The target is deoxyribose-phosphate aldolase/phospho-2-dehydro-3-deoxyheptonate aldolase from Actinosynnema, and the binder is a nanobody of 121 residues. All structures and all binding outcomes described here were computed; none was measured. Residues are counted straight along each chain, not by an antibody numbering scheme.

Target sequence: MTPFRTFARQLRIRRMHQHGGPRLLLVPLEQPAAGCGSLARTVAEVIDGGADAVVLHKGLLRHVHPESFTSASLVVNLSASTKHAPDSTHLVAHVEEAVRLGADAVCVSVDFGSDGENRQIADLATVAEECDRWNVPLLASVHPRGPEQGSPELLARAAGLAVDLGADLVELPPVADHAAQADVIAGCAIPVLIAVTHHRVDAETVAEARRALAAGSGGITAGQAVADSGDPAALARVLANVVHADAPRGIPSARSRPHGV

Starting nanobody: QVQLVESGGGLVQAGGSLRLSCAASGFTVSASTMRWYRQAPGKEREWVAAIDSGDGYTYYADSVKGRFTISRDNAKNTVYLQMNSLKPEDTAVYYCNVILFSRLLLKENYWGQGTQVTVSA

A model of the two together, with the target as the first chain:
């Protein structure tokens, strides 16, 4: 079930895969843990560690170095909520605007199971149409809410909707039951990225990433876990090594493509 | 062409053992997450075991943990499922599975033809 993609959309997608294999590590840094003062360094460090992309809100671009993004893609998150209403996500940017700011891809969040779900699904559909017009890859980020937020059935429905609307990737939270996680991922026609949770011990974050990949994910996202780590660069490197284990890593070559499929 | 070919199934008495093989071609087993599933008559296919790419960490469904072992031989590009202490409830067609990704964000789910395991009381 491969959607037609234009030259530009294919090129943007290929550029995300700078580390030899098809699996992706994305690092959301939309909520800087130490404020904006260290954001440029954290972005540079996670990219040096092997992150394929960093996710930022448009306003944070003033606090990072464009040079860092010669080795990784910029994903602009078009969605935000306030701390007053954290599960009431709204669009705060447009695809065309994000492209002009240098985005390689865009991300939209949907709070499934929230009171605002229907409006947020309509927002995702609007962004998906704009991504088709601007030939920009789309990541749909699923935020489960309410009494069904742990439900594999909710996640499967949300992932199916992201597919129907033309997303290139969907981000899901982990499912504690490994067999259920594997079933949700297998039932989704596009690659699933599992959003690893924040753990007090980095080894638990890595173990969760390994389980997600073993369940069939196409990669992981690791935002808060990396941002709050005592050593974000080191954690990013370990996660990148795990995610990119389907590609050779000992021979430096920007043009090497070990993936034969 | 990606291909998965299972073998090693058969009839065995409860308490016995079998070793299933999945010979893979068209991709590298050690660079992929390989999985075993099974399907009993009238039931949905269920996940049994997985072995991760790279370091080869293994994962098992609760119903088989301690009895089944997944492994691979990278030189032969083959994955195995060692099934010990077999029970009649393990009777099913066993399938080898891989999900492959491309650098165009294409996802393809491949299954073998399956091999029958029958465990008699």
């Amino acid at each position: 079930m491969t959607p037609f993609r234009t030259f530009a959309r294919q090129l943007r997608i290929r550029r995300m895969h700078q580390h030899g294999g098809p699996r992706l590590l994305l690092v959301p840094l939309e909520q800087p843990a130490a404020g904006c003062g260290s954001l440029a360094r954290t972005v540079a460090e996670v990219i040096d560690g092997g992150a394929d992309a960093v996710v930022l809100h448009k306003g944070l671009l003033r606090h990072v170095h464009p040079e860092s993004f010669t080795s990784a893609s910029l994903v602009v998150n078009l969605s935000a909520s306030t701390k007053h209403a954290p599960d009431s996500t709204h669009l705060v940017a447009h695809v065309e605007e994000a492209v002009r700011l240098g985005a390689d891809a865009v991300c939209v969040s949907v709070d499934f199971g929230s009171d605002g779900e229907n409006r947020q699904i309509a927002d995702l559909a609007t962004v998906a149409e704009e991504c088709d017009r601007w030939n920009v890859p789309l990541l749909a980020s699923v935020h489960p809410r309410g009494p069904e937020q742990g439900s594999p059935e909710l996640l499967a429905r949300a992932a199916g909707l992201a597919v129907d609307l033309g997303a290139d990737l969907v981000e899901l939270p982990p499912v504690a039951d490994h067999a259920a996680q594997a079933d949700v991922i297998a039932g989704c026609a596009i690659p699933v990225l599992i959003a690893v949770t924040h753990h007090r011990v980095d080894a638990e974050t890595v173990a969760e990433a390994r389980r997600a990949l073993a369940a069939g994910s196409g990669g992981i996202t690791a935002g808060q876990a990396v941002a709050d780590s005592g050593d974000p660069a080191a954690l990013a490197r370990v996660l990148a090594n795990v995610v990119h284990a389907d590609a050779p890593r000992g021979i430096p070559s920007a043009r090497s493509r070990p993936h034969g499929v | 062409q990606v291909q998965l070919v299972e073998s090693g199934g058969g009839l065995v008495q409860a308490g016995g053992s079998l070793r299933l093989s999945c010979a893979a071609s068209g991709f590298t087993v050690s660079a992929s997450t390989m999985r075993w599933y099974r399907q009993a008559p009238g039931k949905e296919r269920e996940w049994v075991a997985a072995i991760d790419s790279g370091d080869g960490y293994t994962y098992y469904a609760d119903s088989v943990k301690g009895r089944f072992t997944i492994s691979r031989d990278n030189a032969k590009n083959t994955v195995y499922l060692q099934m010990n202490s077999l029970k009649p409830e393990d009777t099913a067609v066993y399938y080898c599975n891989v999900i492959l990704f491309s650098r165009l964000l294409l996802k393809e789910n491949y299954w073998g033809q399956g091999t029958q395991v029958t465990v008699s009381a």

The starting design was modelled with all three of its variable loops, the CDRs, on the target. In CDR3, Phe101 lay against the target's Pro22, Pro191, Ser217 and Gly218, while Leu105 sat among Ile13, His17, Asp168 and Leu169. Lys107 reached the backbone of Ile185 and Cys188 with its side chain. In CDR2, Asp55 formed a salt bridge with the target's Arg210, and Ser53 hydrogen-bonded to Arg23. In CDR1, Arg35 bonded to the backbone of Ala215. Trp47, from the framework, covered His178 and Ala179. This design was the first reference.

## Round 1: L104S and K107V

Both mutations fell in CDR3. Leu104 touched the target's Gln10 and Arg14, and its backbone hydrogen-bonded to Arg5. Lys107 combined its backbone-directed bonds with contacts to Ile190 and Pro191.

Predicted binding was unchanged, and the reference stayed as it was. Ser104 kept only the backbone bond to Arg5. Val107 lost the lysine's hydrogen bonds but touched Ala189, Ile190 and Pro191. Those apolar contacts may have offset the loss.

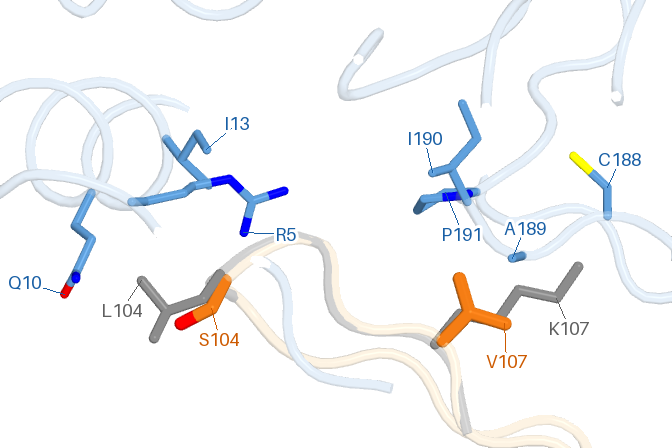
L104S and K107V in close-up, old side chains gray and new ones orange, with the target's Arg5, Gln10, Ile190 and Pro191 among the residues in blue. In every panel, a dashed line is a polar contact in that particular model; the description keeps to bonds found in a majority of the models.

## Round 2: L104I and L105I

Two neighboring leucines became isoleucines: Leu104, beside Gln10 and Arg14, and Leu105, in the pocket lined by Ile13, His17, Asp168 and Leu169.

This pair greatly reduced predicted binding, so neither mutation was kept. Ile104 retained its backbone bond to Arg5 but lost its side-chain contacts, while Ile105 still met Ile13, His17 and Leu169. Elsewhere, Arg35 and Ser53 lost their hydrogen bonds to the target, which may explain much of the drop.

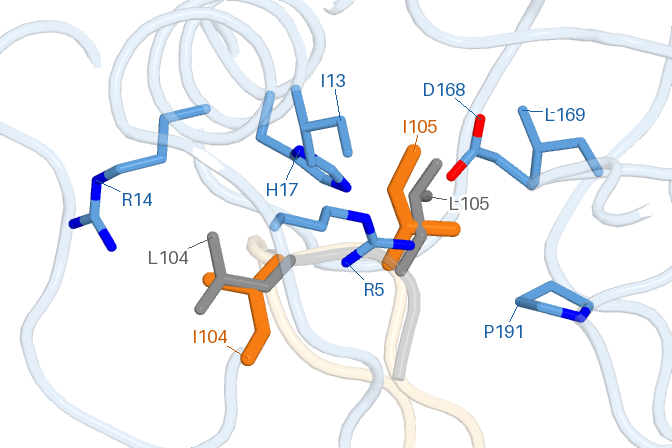
L104I and L105I beside the target's Arg5, Ile13, His17 and Leu169.

## Round 3: A50G, F101H and L105I

Ala50, in CDR2, made only a slight contact with the target's Ala214. Phe101 rested on Pro22, Pro191, Ser217 and Gly218, and Leu105 occupied its pocket near Ile13 and Leu169.

The reference again stood, because predicted binding was greatly reduced. The model gave no reliable placement for the altered nanobody, so no new contacts can be read and no one mutation can be blamed.

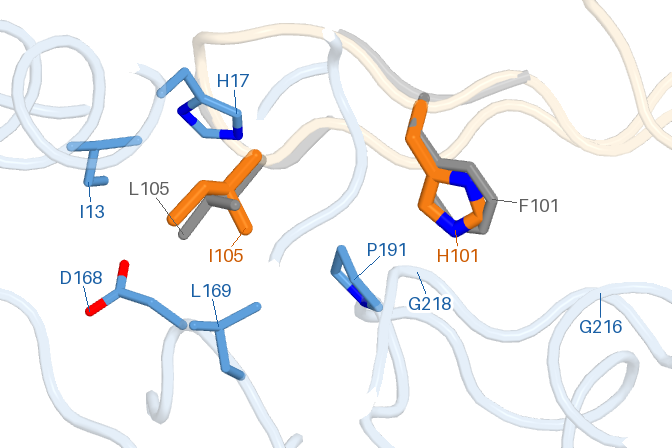
F101H and L105I, with the target's Ile13, Leu169, Pro191 and Gly218 among the residues drawn.

## Round 4: A31S, F101H and R103P

Ala31, in CDR1, touched the target's Asp246. Phe101 held its place by Pro22 and Pro191. Arg103 lay against His17, Gly21 and Pro22, with its backbone hydrogen-bonded to His17.

Predicted binding improved, and all three mutations entered the reference. His101 kept every contact of the phenylalanine, and Pro103 kept the backbone bond and the contacts with His17 and Pro22. Ser31 only grazed Asp246. Histidine, both aromatic and polar, may suit a site that mixes prolines with a serine, though the round did not isolate it.

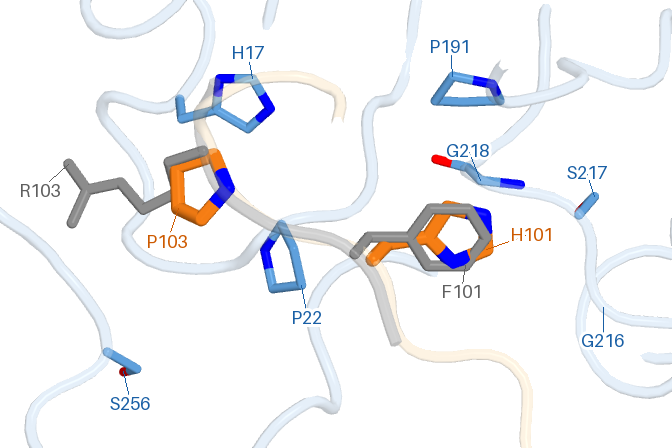
F101H and R103P near the target's His17, Pro22, Pro191 and Ser217.

## Round 5: S30R and S31F

Both positions are in CDR1. Ser30 had no lasting contact with the target, and Ser31 had only a light one with Asp246.

The result was level with the reference, which did not change. Phe31 gained contacts with Asp246, Ala247 and Pro248, while Arg30 found no steady partner. His101 lost touch with Ser217, and Leu104 with Arg14; these small losses may have cancelled the gain.

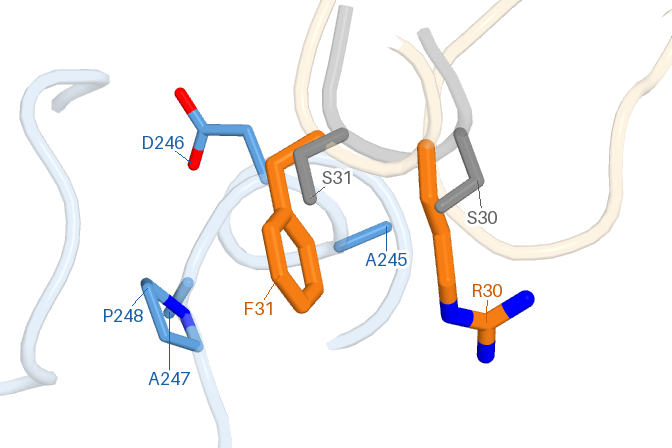
S30R and S31F, with the target's Asp246, Ala247 and Pro248 nearby.

## Round 6: H101F and K107G

This round restored phenylalanine at 101, where His101 touched Pro22, Pro191, Ser217 and Gly218. It also removed the side chain of Lys107, which bonded to the backbone of Ile185 and Cys188.

Predicted binding was greatly reduced, and the reference kept His101 and Lys107. The model again lacked a dependable placement. Glycine cannot replace the lysine's side-chain bonds, a plausible cause, but the two mutations were not separated.

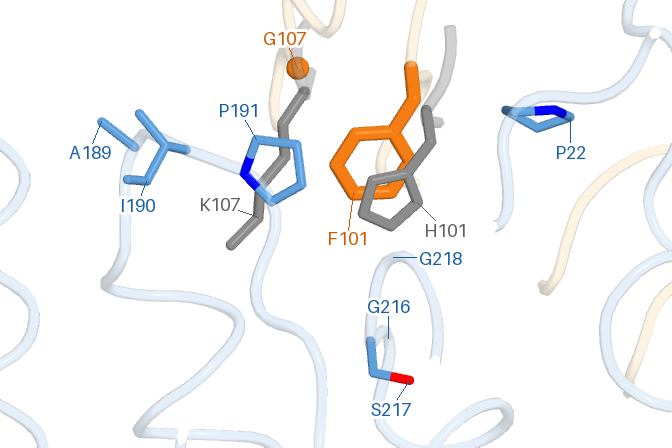
H101F and K107G around the target's Pro22, Ile190, Pro191 and Ser217.

## Round 7: Y59F, S102E and L105K

Tyr59, in CDR2, covered the target's Arg210, Arg211 and Ala214. Ser102 lightly touched His17 and Pro22. Leu105 filled the pocket formed by Ile13, His17, Asp168 and Leu169.

The trio reduced predicted binding and was dropped. Phe59 kept the tyrosine's contacts and added His178, and Glu102 still grazed Pro22. Lys105, however, left the pocket for Met1 and Thr2. A charged lysine probably suits that largely apolar site poorly.

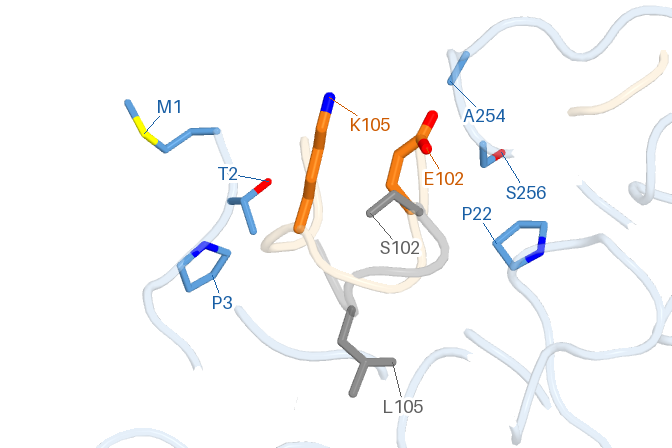
L105K and S102E, with the old binder laid onto the new pose and the target's Met1, Thr2 and Pro22 among the residues drawn.

## Round 8: S30E, S53Y and S102F

Ser30 had no steady contact, Ser53 hydrogen-bonded to the target's Arg23, and Ser102 sat lightly against His17 and Pro22.

Despite several added contacts, predicted binding was greatly reduced, and the reference held. Tyr53 kept the bond to Arg23, touched Leu213 and bonded to the backbone of Val242. Meanwhile Tyr59 lost Arg210, and the backbone of Pro103 lost its bond to His17. Tyrosine's bulk at 53 may have been costly, but the contacts do not settle the matter.

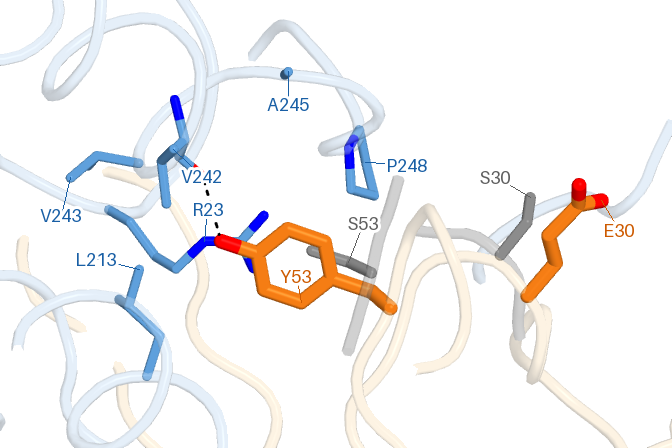
S53Y and S30E near the target's Arg23, Leu213 and Val242.

## Round 9: S102I, L106V and K107I

Three CDR3 positions changed. Ser102 lightly touched His17 and Pro22, Leu106 lay on the target's Met1, and Lys107 made its bonds to the backbone of Ile185 and Cys188.

None of the three was adopted, as predicted binding was greatly reduced. Val106 moved to Thr2 and Pro3, and Ile107 touched Ala189, Ile190 and Pro191, much as Val107 had in the first round without a loss. Arg35 and the backbone of Pro103 also lost hydrogen bonds, which may have contributed.

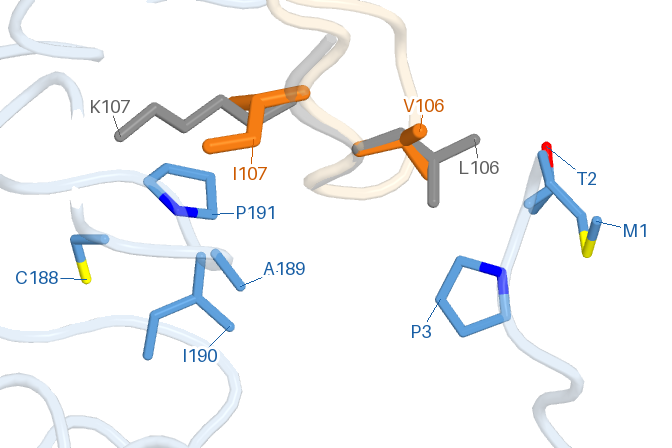
L106V and K107I, with the target's Met1, Thr2, Ile190 and Pro191 among the residues drawn.

## Round 10: R35D and L106E

Arg35 bonded through its side chain to the backbone of the target's Ala215. Leu106, in CDR3, touched Met1.

Predicted binding was reduced, leaving the reference intact. Glu106 gained a hydrogen bond to Thr2, but Asp35 only brushed Ala214. The shorter aspartate's loss of the bond to Ala215 is a likely reason.

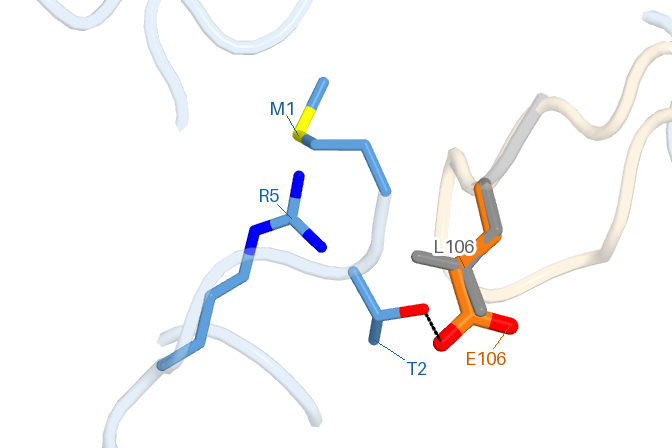
L106E beside the target's Met1, Thr2 and Arg5.

## Round 11: S53E and L104V

Ser53 was hydrogen-bonded to the target's Arg23. Leu104 touched Arg14 and held Arg5 through its backbone.

The reference survived this round too, since predicted binding was reduced. Glu53 formed a salt bridge with Arg23 but also lay against Asp246, and Val104 kept the leucine's contacts. Asp55 lost its salt bridge with Arg210. Placing glutamate beside an aspartate of like charge may have been unfavorable.

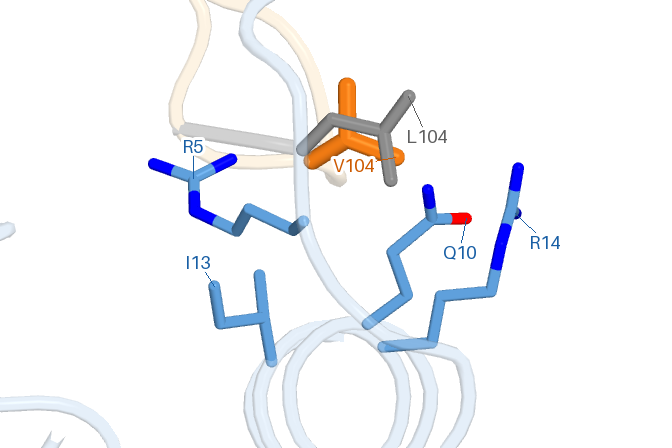
L104V near the target's Arg5, Gln10, Ile13 and Arg14.

## Round 12: T33L, Y59T and I99L

Thr33 touched the target's Ala214, Tyr59 covered Arg210, Arg211 and Ala214, and Ile99 lay on Ala186.

Together these mutations left predicted binding unchanged, and the reference was kept. Leu33 still met Ala214, Thr59 bonded to His178, and Leu99 shifted to Gly216. Tyr57 picked up Ala214, which may have helped make up for the smaller residue at 59.

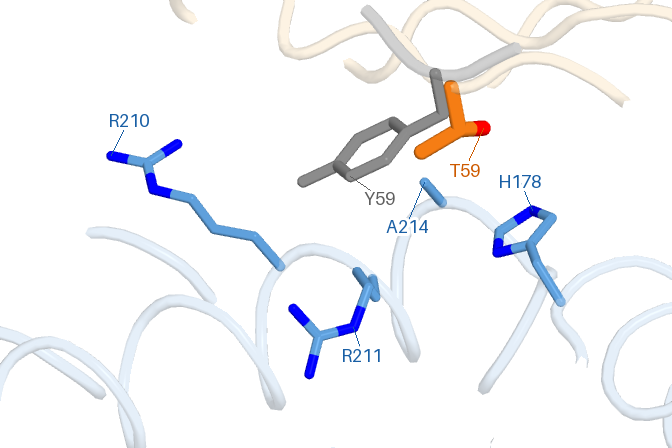
Y59T, with the target's His178, Arg210, Arg211 and Ala214.

## Round 13: S53A and L106E

Ser53 still bonded to the target's Arg23, and Leu106 still touched Met1. The glutamate at 106 had been tried before, alongside R35D.

Predicted binding improved, and both mutations joined the reference. Ala53 gave up the bond to Arg23 and rested on Asp246, while Glu106 touched Thr2. A small residue may fit best at 53, but the pair was not tested apart.

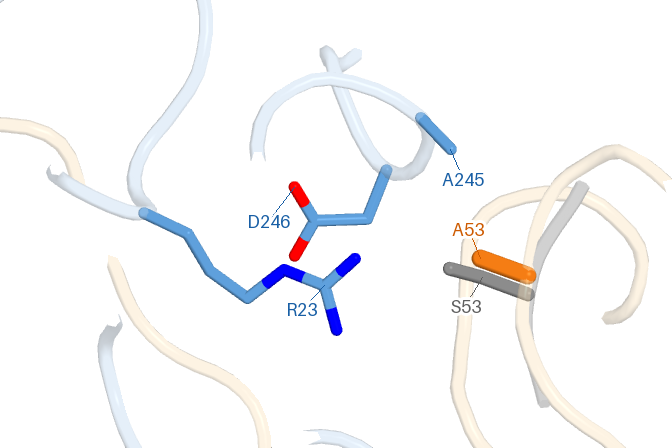
S53A beside the target's Arg23, Ala245 and Asp246.

## Round 14: S32N and T33P

Ser32 had no steady contact with the target, and Thr33 touched Ala214.

With this pair, predicted binding improved again, and both were carried forward. Pro33 met Leu213 as well as Ala214, and Asn32 grazed Arg23. Nearby, the backbone of Ser31 bonded to Arg23, and Asp52 moved its salt bridge from Arg23 to Arg210. Proline's apolar surface may suit Leu213 and Ala214, though Asn32 could have contributed.

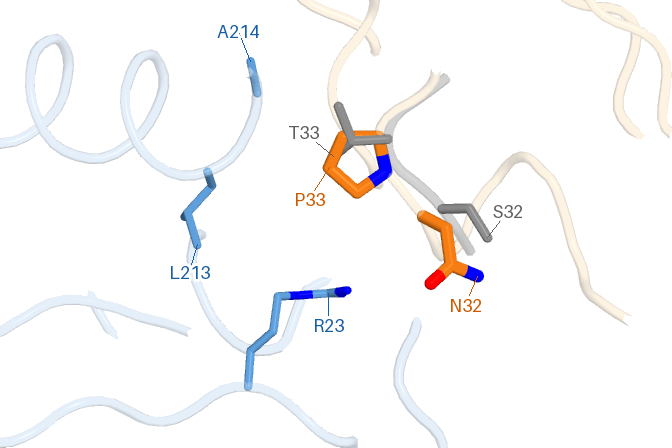
S32N and T33P near the target's Arg23, Leu213 and Ala214.

## Round 15: I99G, L104H and N109S

Ile99 lay on the target's Ala186, which Asn109 also touched lightly. Leu104 contacted Arg14 and bonded to Arg5 through its backbone.

Predicted binding was reduced, and the reference stayed put. Gly99 lost Ala186, Ser109 had no steady contact, and His104 kept only the backbone bond. The missing side chain at 99 may have left that contact unfilled.

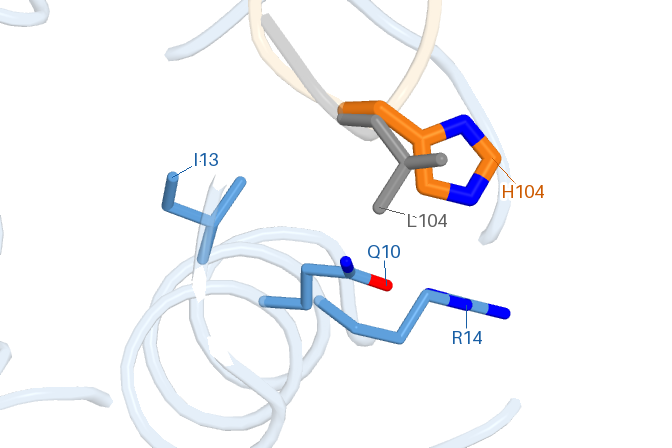
L104H, with the target's Gln10, Ile13 and Arg14.

## Round 16: A50Y and I99T

Ala50 lightly touched the target's His178 and Ala214, and Ile99 rested on Ala186.

Predicted binding was greatly reduced, so neither mutation was accepted. Tyr50 made fuller contact with His178 and Ala214, but Tyr59 lost Ala214, and Thr99 turned to Gly216. The large ring at 50 may have crowded its neighbor.

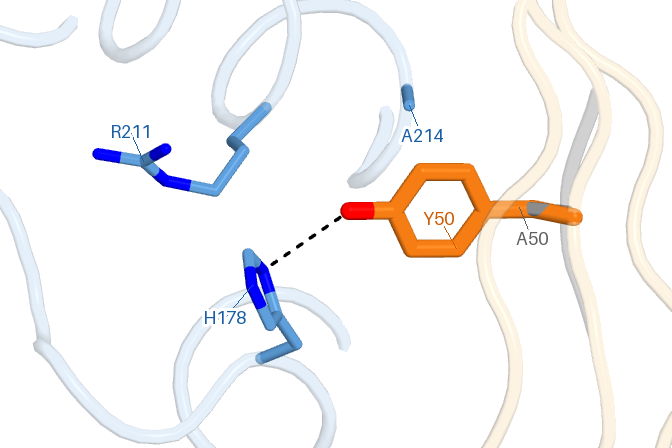
A50Y beside the target's His178, Arg211 and Ala214.

## The best design

The reference left by round 14 was the best overall, with predicted binding much improved over the start. It carried A31S, S32N, T33P, S53A, F101H, R103P and L106E.

Final nanobody: QVQLVESGGGLVQAGGSLRLSCAASGFTVSSNPMRWYRQAPGKEREWVAAIDAGDGYTYYADSVKGRFTISRDNAKNTVYLQMNSLKPEDTAVYYCNVILHSPLLEKENYWGQGTQVTVSA

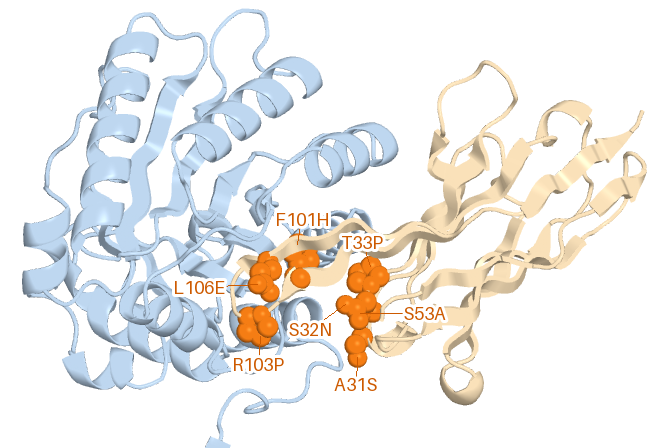
The whole final complex, target pale blue and binder pale orange, with the side chains that differ from the start as orange spheres.

## What this target wants from a binder

The predictions favor a CDR3 that keeps leucine at 105, in the pocket of Ile13, His17, Asp168 and Leu169; isoleucine and lysine there appeared only in losing combinations. They favor histidine at 101, beside Pro22, Pro191 and Ser217, and proline at 103, though these arrived together. Lysine at 107 is the safer choice: valine was tolerated once, while glycine and isoleucine came with large losses.

In CDR2, acidic residues at 52 and 55 can pair with the target's Arg210. Position 53 seems to want something small, since tyrosine and glutamate both accompanied losses. Position 50 is best left as alanine. In CDR1, proline at 33 suits Leu213 and Ala214, and arginine at 35 should keep its reach to the target's backbone.

Avoid trading these anchors for extra contacts elsewhere: several rounds added contacts and still lost predicted binding. Glutamate at 106 remains uncertain, having appeared in one losing pair and one winning pair.